The binder covers a patch of a NUDIX hydrolase from the FCB group where a strand offers its backbone edge beside exposed loops, with charged and hydrophobic side chains close together. The binder is a 75-residue minibinder. Every structure and every change in binding described here is a computed prediction, and none has been measured.

Target: MASDHNAHHPGGVRFCERCSAELVLKPVEGHSRSVCPACGFVVYLDPKVAAGVIVTLEDEVVLLKRGIEPGFGKWVFPGGYVDRGEQVEAAAAREAMEEVGLEVEIEDLLGVYSYPNVTAVLVVYTGAVVGGRLQGNFEALEVRTYPPVRIPWSELAFRSTVEALRAWVARYAENGR

Starting binder: MSKSEKLAKEIAEEIVKILNKRLPNSVFNIKPGGLTEEQYIQHIASLVKAAEESGDKELEKLVAEAIIKKIKENQ

Predicted starting complex, target first:
Amino acid sequence: MASDHNAHHPGGVRFCERCSAELVLKPVEGHSRSVCPACGFVVYLDPKVAAGVIVTLEDEVVLLKRGIEPGFGKWVFPGGYVDRGEQVEAAAAREAMEEVGLEVEIEDLLGVYSYPNVTAVLVVYTGAVVGGRLQGNFEALEVRTYPPVRIPWSELAFRSTVEALRAWVARYAENGR
Amino acid sequence: MSKSEKLAKEIAEEIVKILNKRLPNSVFNIKPGGLTEEQYIQHIASLVKAAEESGDKELEKLVAEAIIKKIKENQ
């Protein structure tokens, strides 16, 4: 077995989950996939699904500064991975409570953001704050609001953050008062 | 955790306390673990920037003094 990180097996899965045999790479329907030579099990890698929600307090958007990689020290709106068995909009609301302390009712689907070679698909909603108060968790260095005209565009963490906030400003934010 | 990593964490913790008392429109946090020294330093820089952006010169002074005090206590 090579000592390098397993660049040959997608997702780093090297052993069959069913029988523990070392996997081999084989073409499967036009893709190179990890296959168990003993039992025939084929490893299929699912994308990650994430959900986010853009909410406001007094017409200012709620953002948090990330305290984890990727994007350490950069701004995002609340969001995170959807748990197995969880509705996507429920995950968005749950993440808002966990990350910024706000109880949110989900309103509109704003957009779905996916890109080549990015493992996560991000589903973004708008929402209305119906309770709670602004707080942070351990993964947020700072939580605050920004008026739309002061959104820190150059300090946003991800392409999806930029694109979702641009769409939100275009569709929902009031013209600069 | 290295000595310099522990110092950076303690500095960040002290600044977070100061900012949360003085900047009511933001909530500042400190991760209890799992950051590298470089990430703690980046966090400190972000906290100092927040103090500077507040326009409160006394707050900037308090933050600077807290940093100096922690460095001296570590020597």
């Amino acid at each position: 077995m090579a000592s390098d990180h397993n660049a040959h097996h997608p997702g780093g899965v090297r052993f069959c989950e069913r029988c523990s045999a070392e996997l081999v790479l084989k073409p499967v329907e036009g893709h190179s996939r990890s296959v168990c030579p003993a039992c025939g099990f084929v490893v299929y890698l699912d994308p990650k699904v994430a959900a986010g929600v853009i909410v406001t307090l007094e017409d200012e958007v709620v953002l948090l500064k990330r305290g984890i990689e990727p994007g350490f020290g950069k701004w995002v709106f609340p969001g995170g991975y959807v748990d197995r068995g969880e509705q996507v909009e429920a995950a968005a609301a749950r993440e808002a409570m966990e990350e910024v302390g706000l109880e949110v009712e989900i309103e509109d689907l704003l957009g779905v953001y996916s890109y080549p070679n990015v493992t996560a698909v991000l589903v973004v909603y708008t929402g209305a704050v119906v309770g709670g108060r602004l707080q942070g968790n351990f993964e947020a260095l700072e939580v605050r609001t920004y008026p739309p005209v002061r959104i820190p565009w150059s300090e946003l963490a991800f392409r999806s953050t930029v694109e979702a906030l641009r769409a939100w400003v275009a569709r929902y934010a009031e013209n600069g008062r | 955790m290295s000595k310099s990593e522990k110092l950076a964490k303690e500095i960040a913790e002290e600044i977070v306390k100061i900012l949360n008392k003085r900047l009511p429109n933001s909530v500042f946090n400190i991760k209890p673990g799992g950051l590298t020294e470089e990430q703690y330093i980046q966090h400190i820089a972000s906290l100092v920037k927040a103090a500077e952006e507040s326009g409160d010169k006394e707050l900037e002074k308090l933050v600077a003094e807290a940093i100096i005090k922690k460095i001296k206590e570590n020597q």

At the outset, the binder's short strand (S26 to F28) and the following N29 lie along target residues L141 to V143. Binder L35, in a loop, and Q39 and Q42, in helix 2, meet the target's F72. Each mutant is compared with the parent, the best design so far.

D56N is expected to leave binding as is. This binder loop position makes no lasting contact with the target as either acid or amide, so its charge seems to matter little. The parent stays.

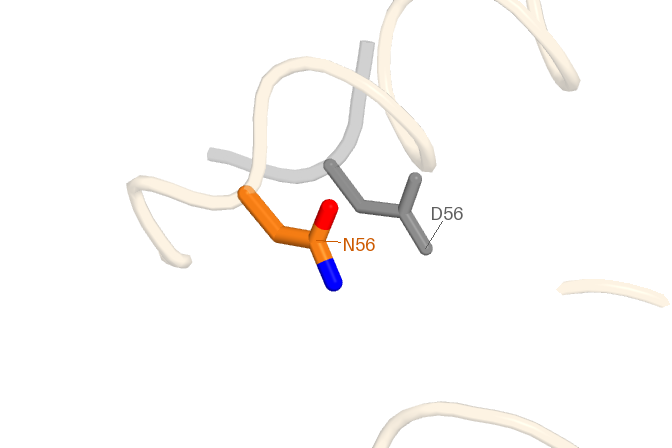
D56N, with no target residue near enough to draw; close-ups show old side chains in gray, new ones in orange and target residues in blue. Dashes in these pictures mark polar contacts in a single prediction; the text goes by what most predictions agree on, which may be fewer bonds.

In simulations of the complex, the S46N mutant is predicted to bind more favorably than the parent. Serine in helix 2 hydrogen-bonds to target K65, whereas asparagine only grazes it. Elsewhere, binder N25 gains a backbone hydrogen bond with target T145, and binder N29 and P32 settle against target L141, while contacts with target Q135 and F138 fade. The benefit may come from this reseating. S46N is carried forward.

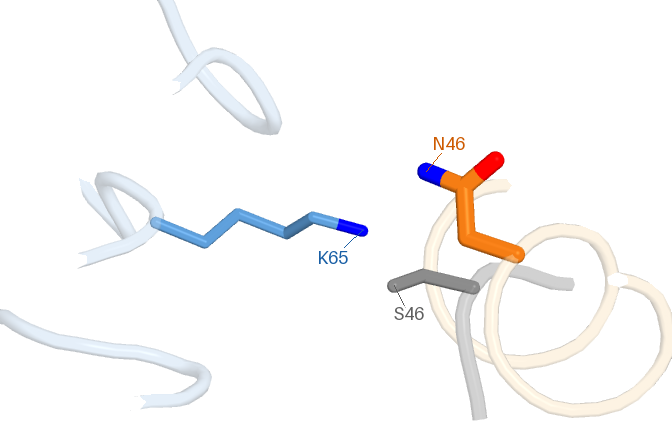
S46N beside target K65.

The predicted effect of I30P/A50S on binding is a gain. Binder loop position 30 has no lasting target contact before or after, and S50 in helix 2 just reaches target E142. Proline may stiffen the loop, but neither mutation can be credited alone. Both join the parent.

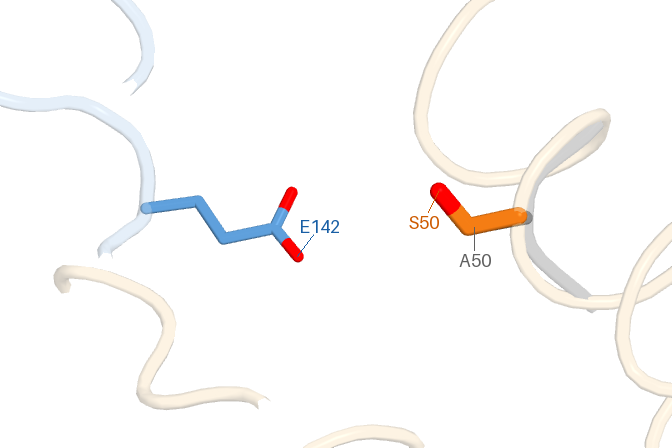
A50S beside target E142.

Grafting V27W onto the parent loosens its predicted grip. This binder strand position keeps its backbone hydrogen bond and packing with target V143, and the indole also reaches Q135, G136, A140 and E142. Binder S50 and E53 gain polar contacts, but S26 loses target E142, and N29 loses its bond to the target's N137 backbone. The bulky ring apparently costs its neighbors more than it adds.

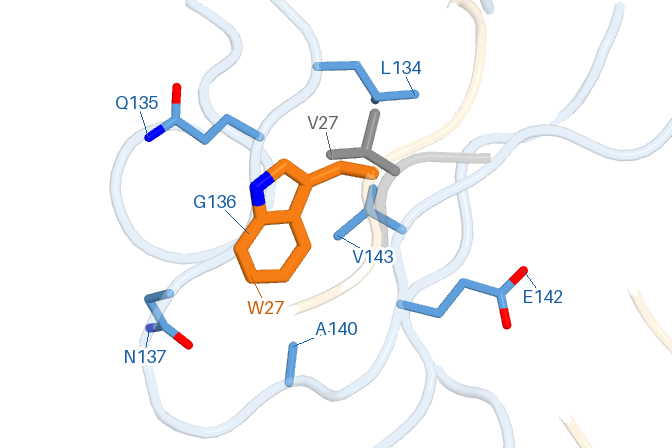
V27W among target L134 to N137, A140, E142 and V143.

Carrying L35E, the binder is predicted to bind far worse than the parent. Leucine rests against target F72, while glutamate finds no stable partner. The binder shifts, and despite new contacts from N46 and E53, its Q39 leaves F72 and its N29 and P32 leave target L141. A charge is probably a poor substitute for a hydrophobic group beside this ring.

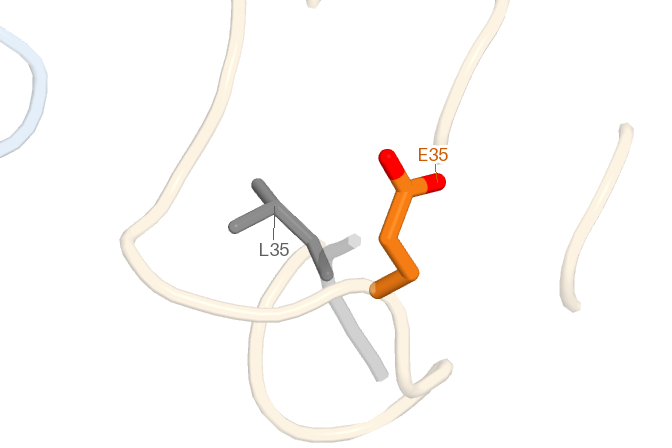
L35E, with the old binder laid onto the new pose and no target residue near enough to draw.

Q39L is expected to weaken binding greatly. Both side chains lie against target F72, so the contact changes do not explain the loss. Glutamine hydrogen-bonds to target E69 in the starting design, which leucine cannot do, but that bond is not evident in the current parent.

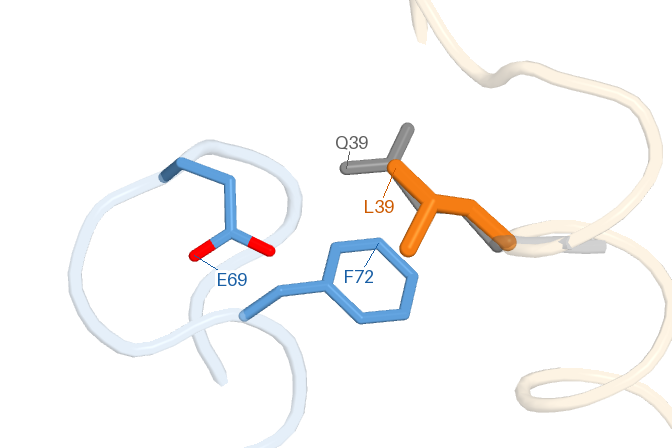
Q39L near target E69 and F72.

In the modelled complex, the P32A mutant is predicted to bind less favorably than the parent. The proline ring in the binder's loop sits against target L141, which alanine scarcely reaches. The loss probably reflects less hydrophobic contact, and perhaps a floppier loop.

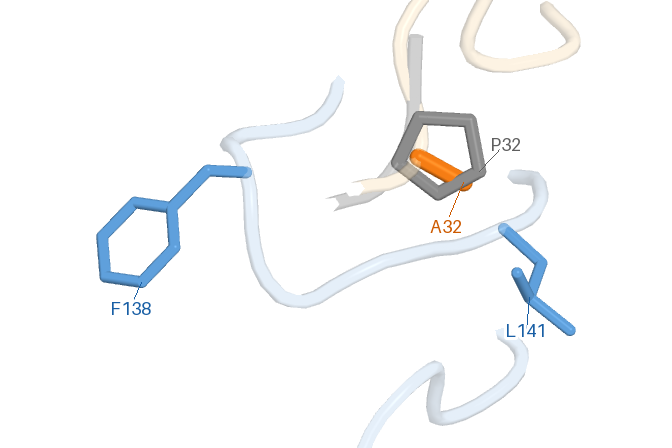
P32A near target F138 and L141.

The computed verdict on N29D is a loss of binding. Binder N29 hydrogen-bonds to the backbone of target N137, F138 and A140. Aspartate keeps the main-chain pairing and packing with target L141 but loses those bonds, and binder P32 slips off L141. The likely reason is that an amide can donate hydrogen bonds to backbone carbonyls and a carboxylate cannot.

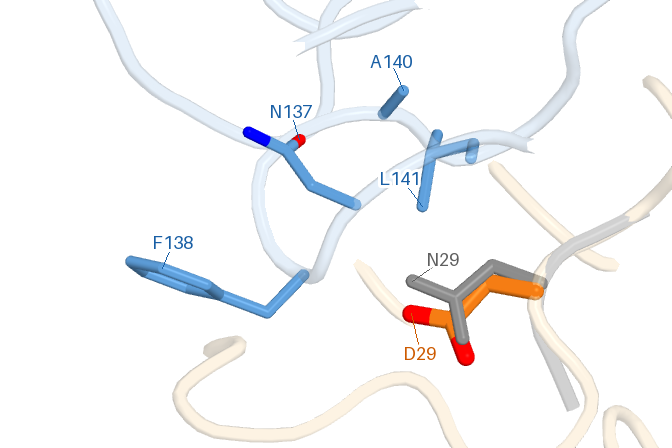
N29D among target N137, F138, A140 and L141.

Adding N25G/S50T to the parent greatly loosens its modelled grip. Binder position 25, just before the strand, brushes target V143 to T145 either way, and T50 loses serine's faint contact with target E142. These small changes do not account for the result. Glycine's flexibility or threonine's branching within a helix could contribute.

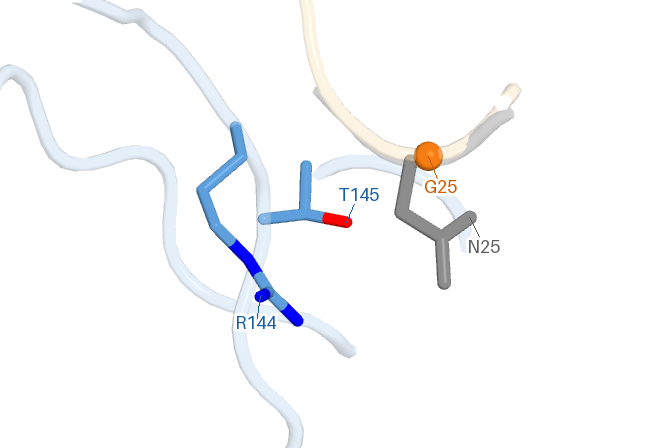
N25G near target R144 and T145.

With N25M/Q39N, the binder is predicted to bind far worse than the parent. One mutation replaces a polar residue skirting target V143 to T145, and the other shortens the side chain lying on target F72. The mutant cannot be placed reliably on the target, so its contacts are unknown and the blame cannot be divided.

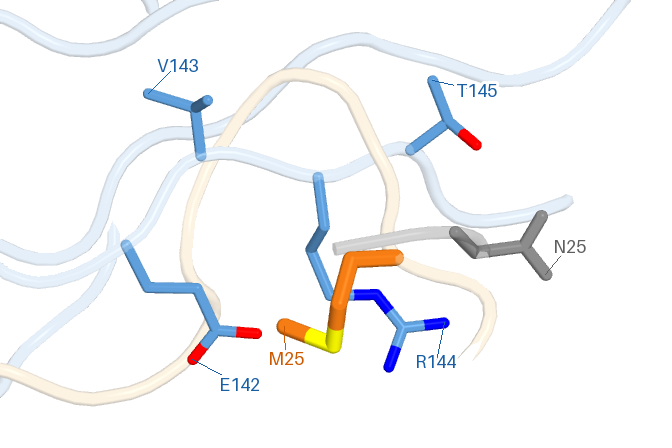
N25M near target E142 to T145, with the mutant laid onto the parent's pose.

N25S/S26M is expected to weaken binding sharply. Binder S26 nestles against target E142 and hydrogen-bonds to it, whereas methionine has no hydroxyl and leans on target R144 instead. The lost bond is a plausible cause, though position 25 also changes and no longer brushes target V143.

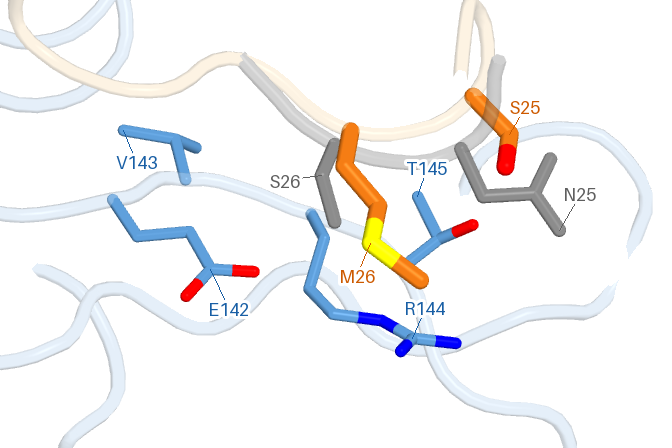
N25S/S26M along target E142 to T145.

In simulations, the S26E/F28M mutant is predicted to bind far less favorably than the parent, and no dependable arrangement of the complex emerges. In the parent, both binder strand positions touch target E142. Glutamate could repel that acid, and methionine gives up the flat ring beside it, so either may be responsible.

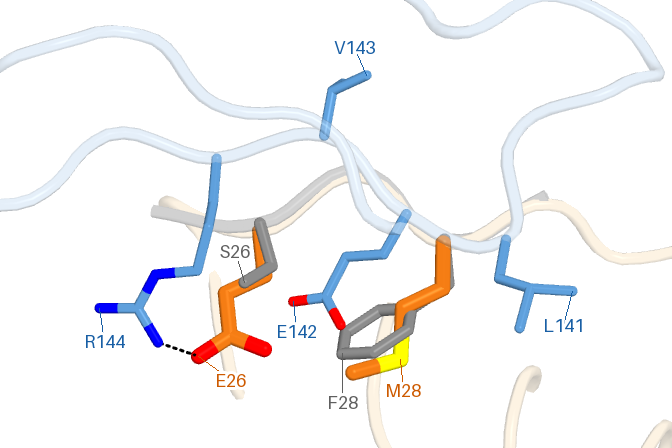
S26E/F28M along target L141 to R144.

The predicted effect of Q39Y is a large loss of binding. Tyrosine keeps the contact with target F72 and adds a hydrogen bond to the target's G67 backbone, so the contacts again offer no explanation. Since leucine also fares badly, this binder position may need glutamine's particular combination of slender shape and amide tip.

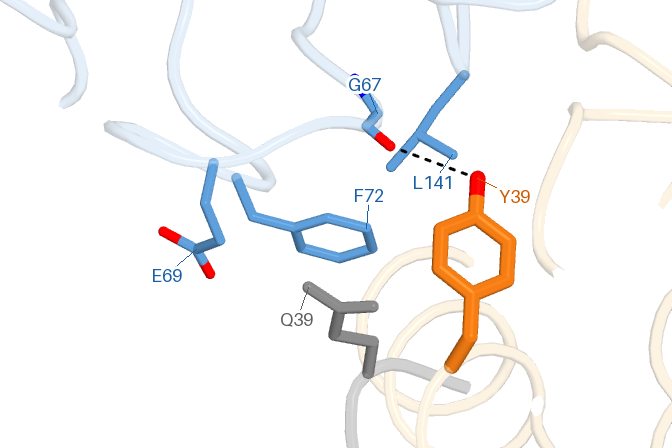
Q39Y among target G67, E69, F72 and L141.

Grafting E5K onto the parent improves its predicted grip. Neither side chain at this helix 1 position has a lasting contact with the target. The charge reversal might act through long-range electrostatics or the binder's own fold, but the contacts cannot say. E5K is carried forward.

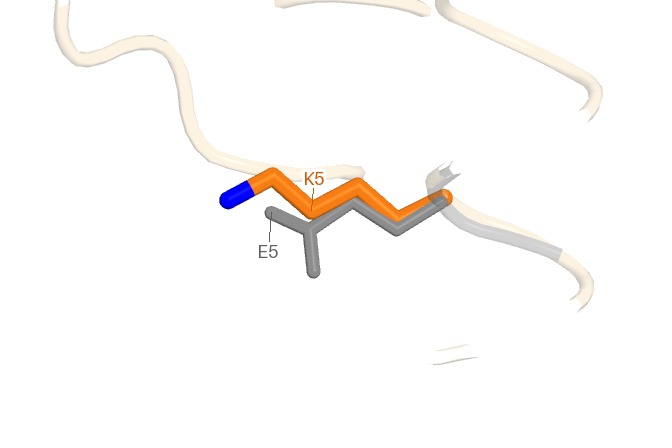
E5K, with no target residue near enough to draw.

Carrying N46S/N74H, the binder is predicted to bind much like the parent. Binder N46 grazes target K65 and G73, and serine restores the hydrogen bond to K65. Position 74, in helix 3, stays clear of the target. Unless the mutations offset each other, asparagine's earlier advantage may depend on the surrounding sequence. The parent stays.

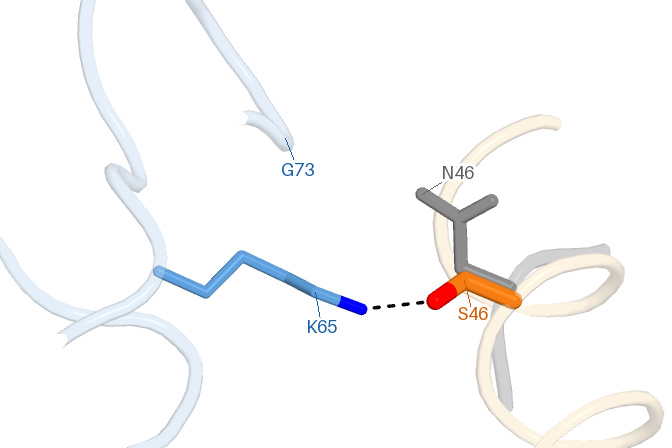
N46S near target K65 and G73.

N25Y/S26R is expected to weaken binding severely. Large side chains replace the binder's light contact with target V143 to T145 and its hydrogen bond to target E142, and the complex can no longer be modelled with confidence. Arginine might seem a natural partner for E142, but crowding or repulsion from target R144 could outweigh that, and tyrosine may share the blame.

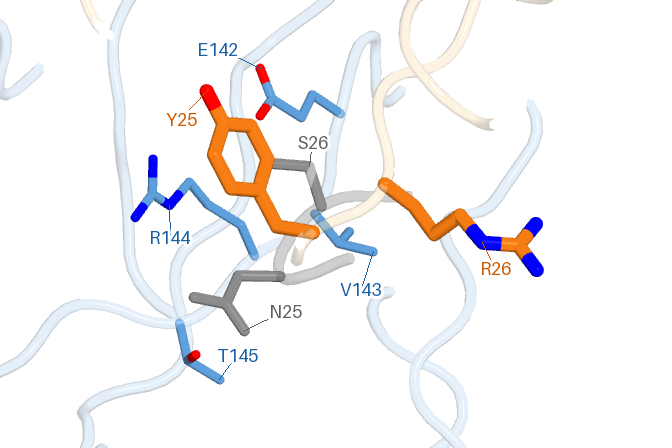
N25Y/S26R near target E142 to T145, with the mutant laid onto the parent's pose.

In the modelled complex, the F28H/Q42M mutant is predicted to bind far less favorably than the parent. Binder M42 lies on target F72 as glutamine does. Binder H28 keeps the contact with target E142 and adds a hydrogen bond to it, while S26 loses its own bond to E142 and gains contact with target R144. Histidine may be competing with serine for the acid, although an effect of methionine cannot be excluded.

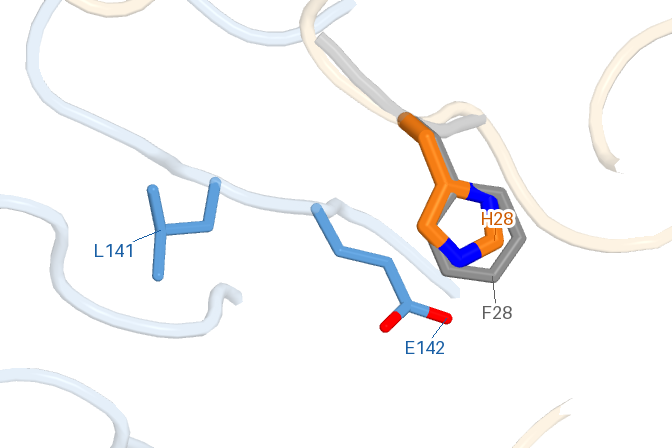
F28H beside target L141 and E142.

The best design overall carries E5K/I30P/S46N/A50S. It is predicted to bind far better than the starting binder, with a confidently modelled interface.

Final binder: MSKSKKLAKEIAEEIVKILNKRLPNSVFNPKPGGLTEEQYIQHIANLVKSAEESGDKELEKLVAEAIIKKIKENQ

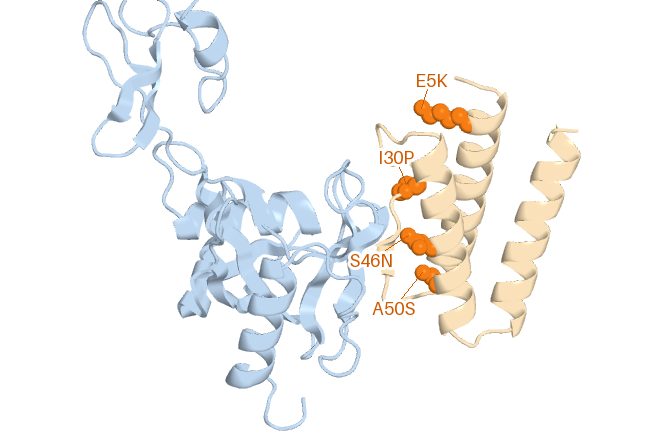
The final complex, with the target in pale blue, the binder in pale orange and side chains that differ from the start as orange spheres.

For this target, the predictions favor a binder that pairs its backbone with target L141 and V143. Along that edge they favor a small hydroxyl at binder position 26 and phenylalanine at 28 against target E142, a compact valine at 27, and an amide at 29 to bond with the target's loop backbone. Binder P32 and H43 cover target L141. Around target F72, the preferred residues are a hydrophobic leucine at 35 and glutamine at 39, which also bonds to target E69 in the final design, with Q42 alongside. The evidence for positions 26, 28 and 42 comes only from paired mutations, as does the case for keeping N25, and H43 is untested.

The predictions argue against bulk at 27, acids at 29 or 35, trimming P32 and replacing Q39, even when a substitution adds contacts. The predicted gains all come from mutations at the rim of the interface or away from it, which leave its central side chains in place.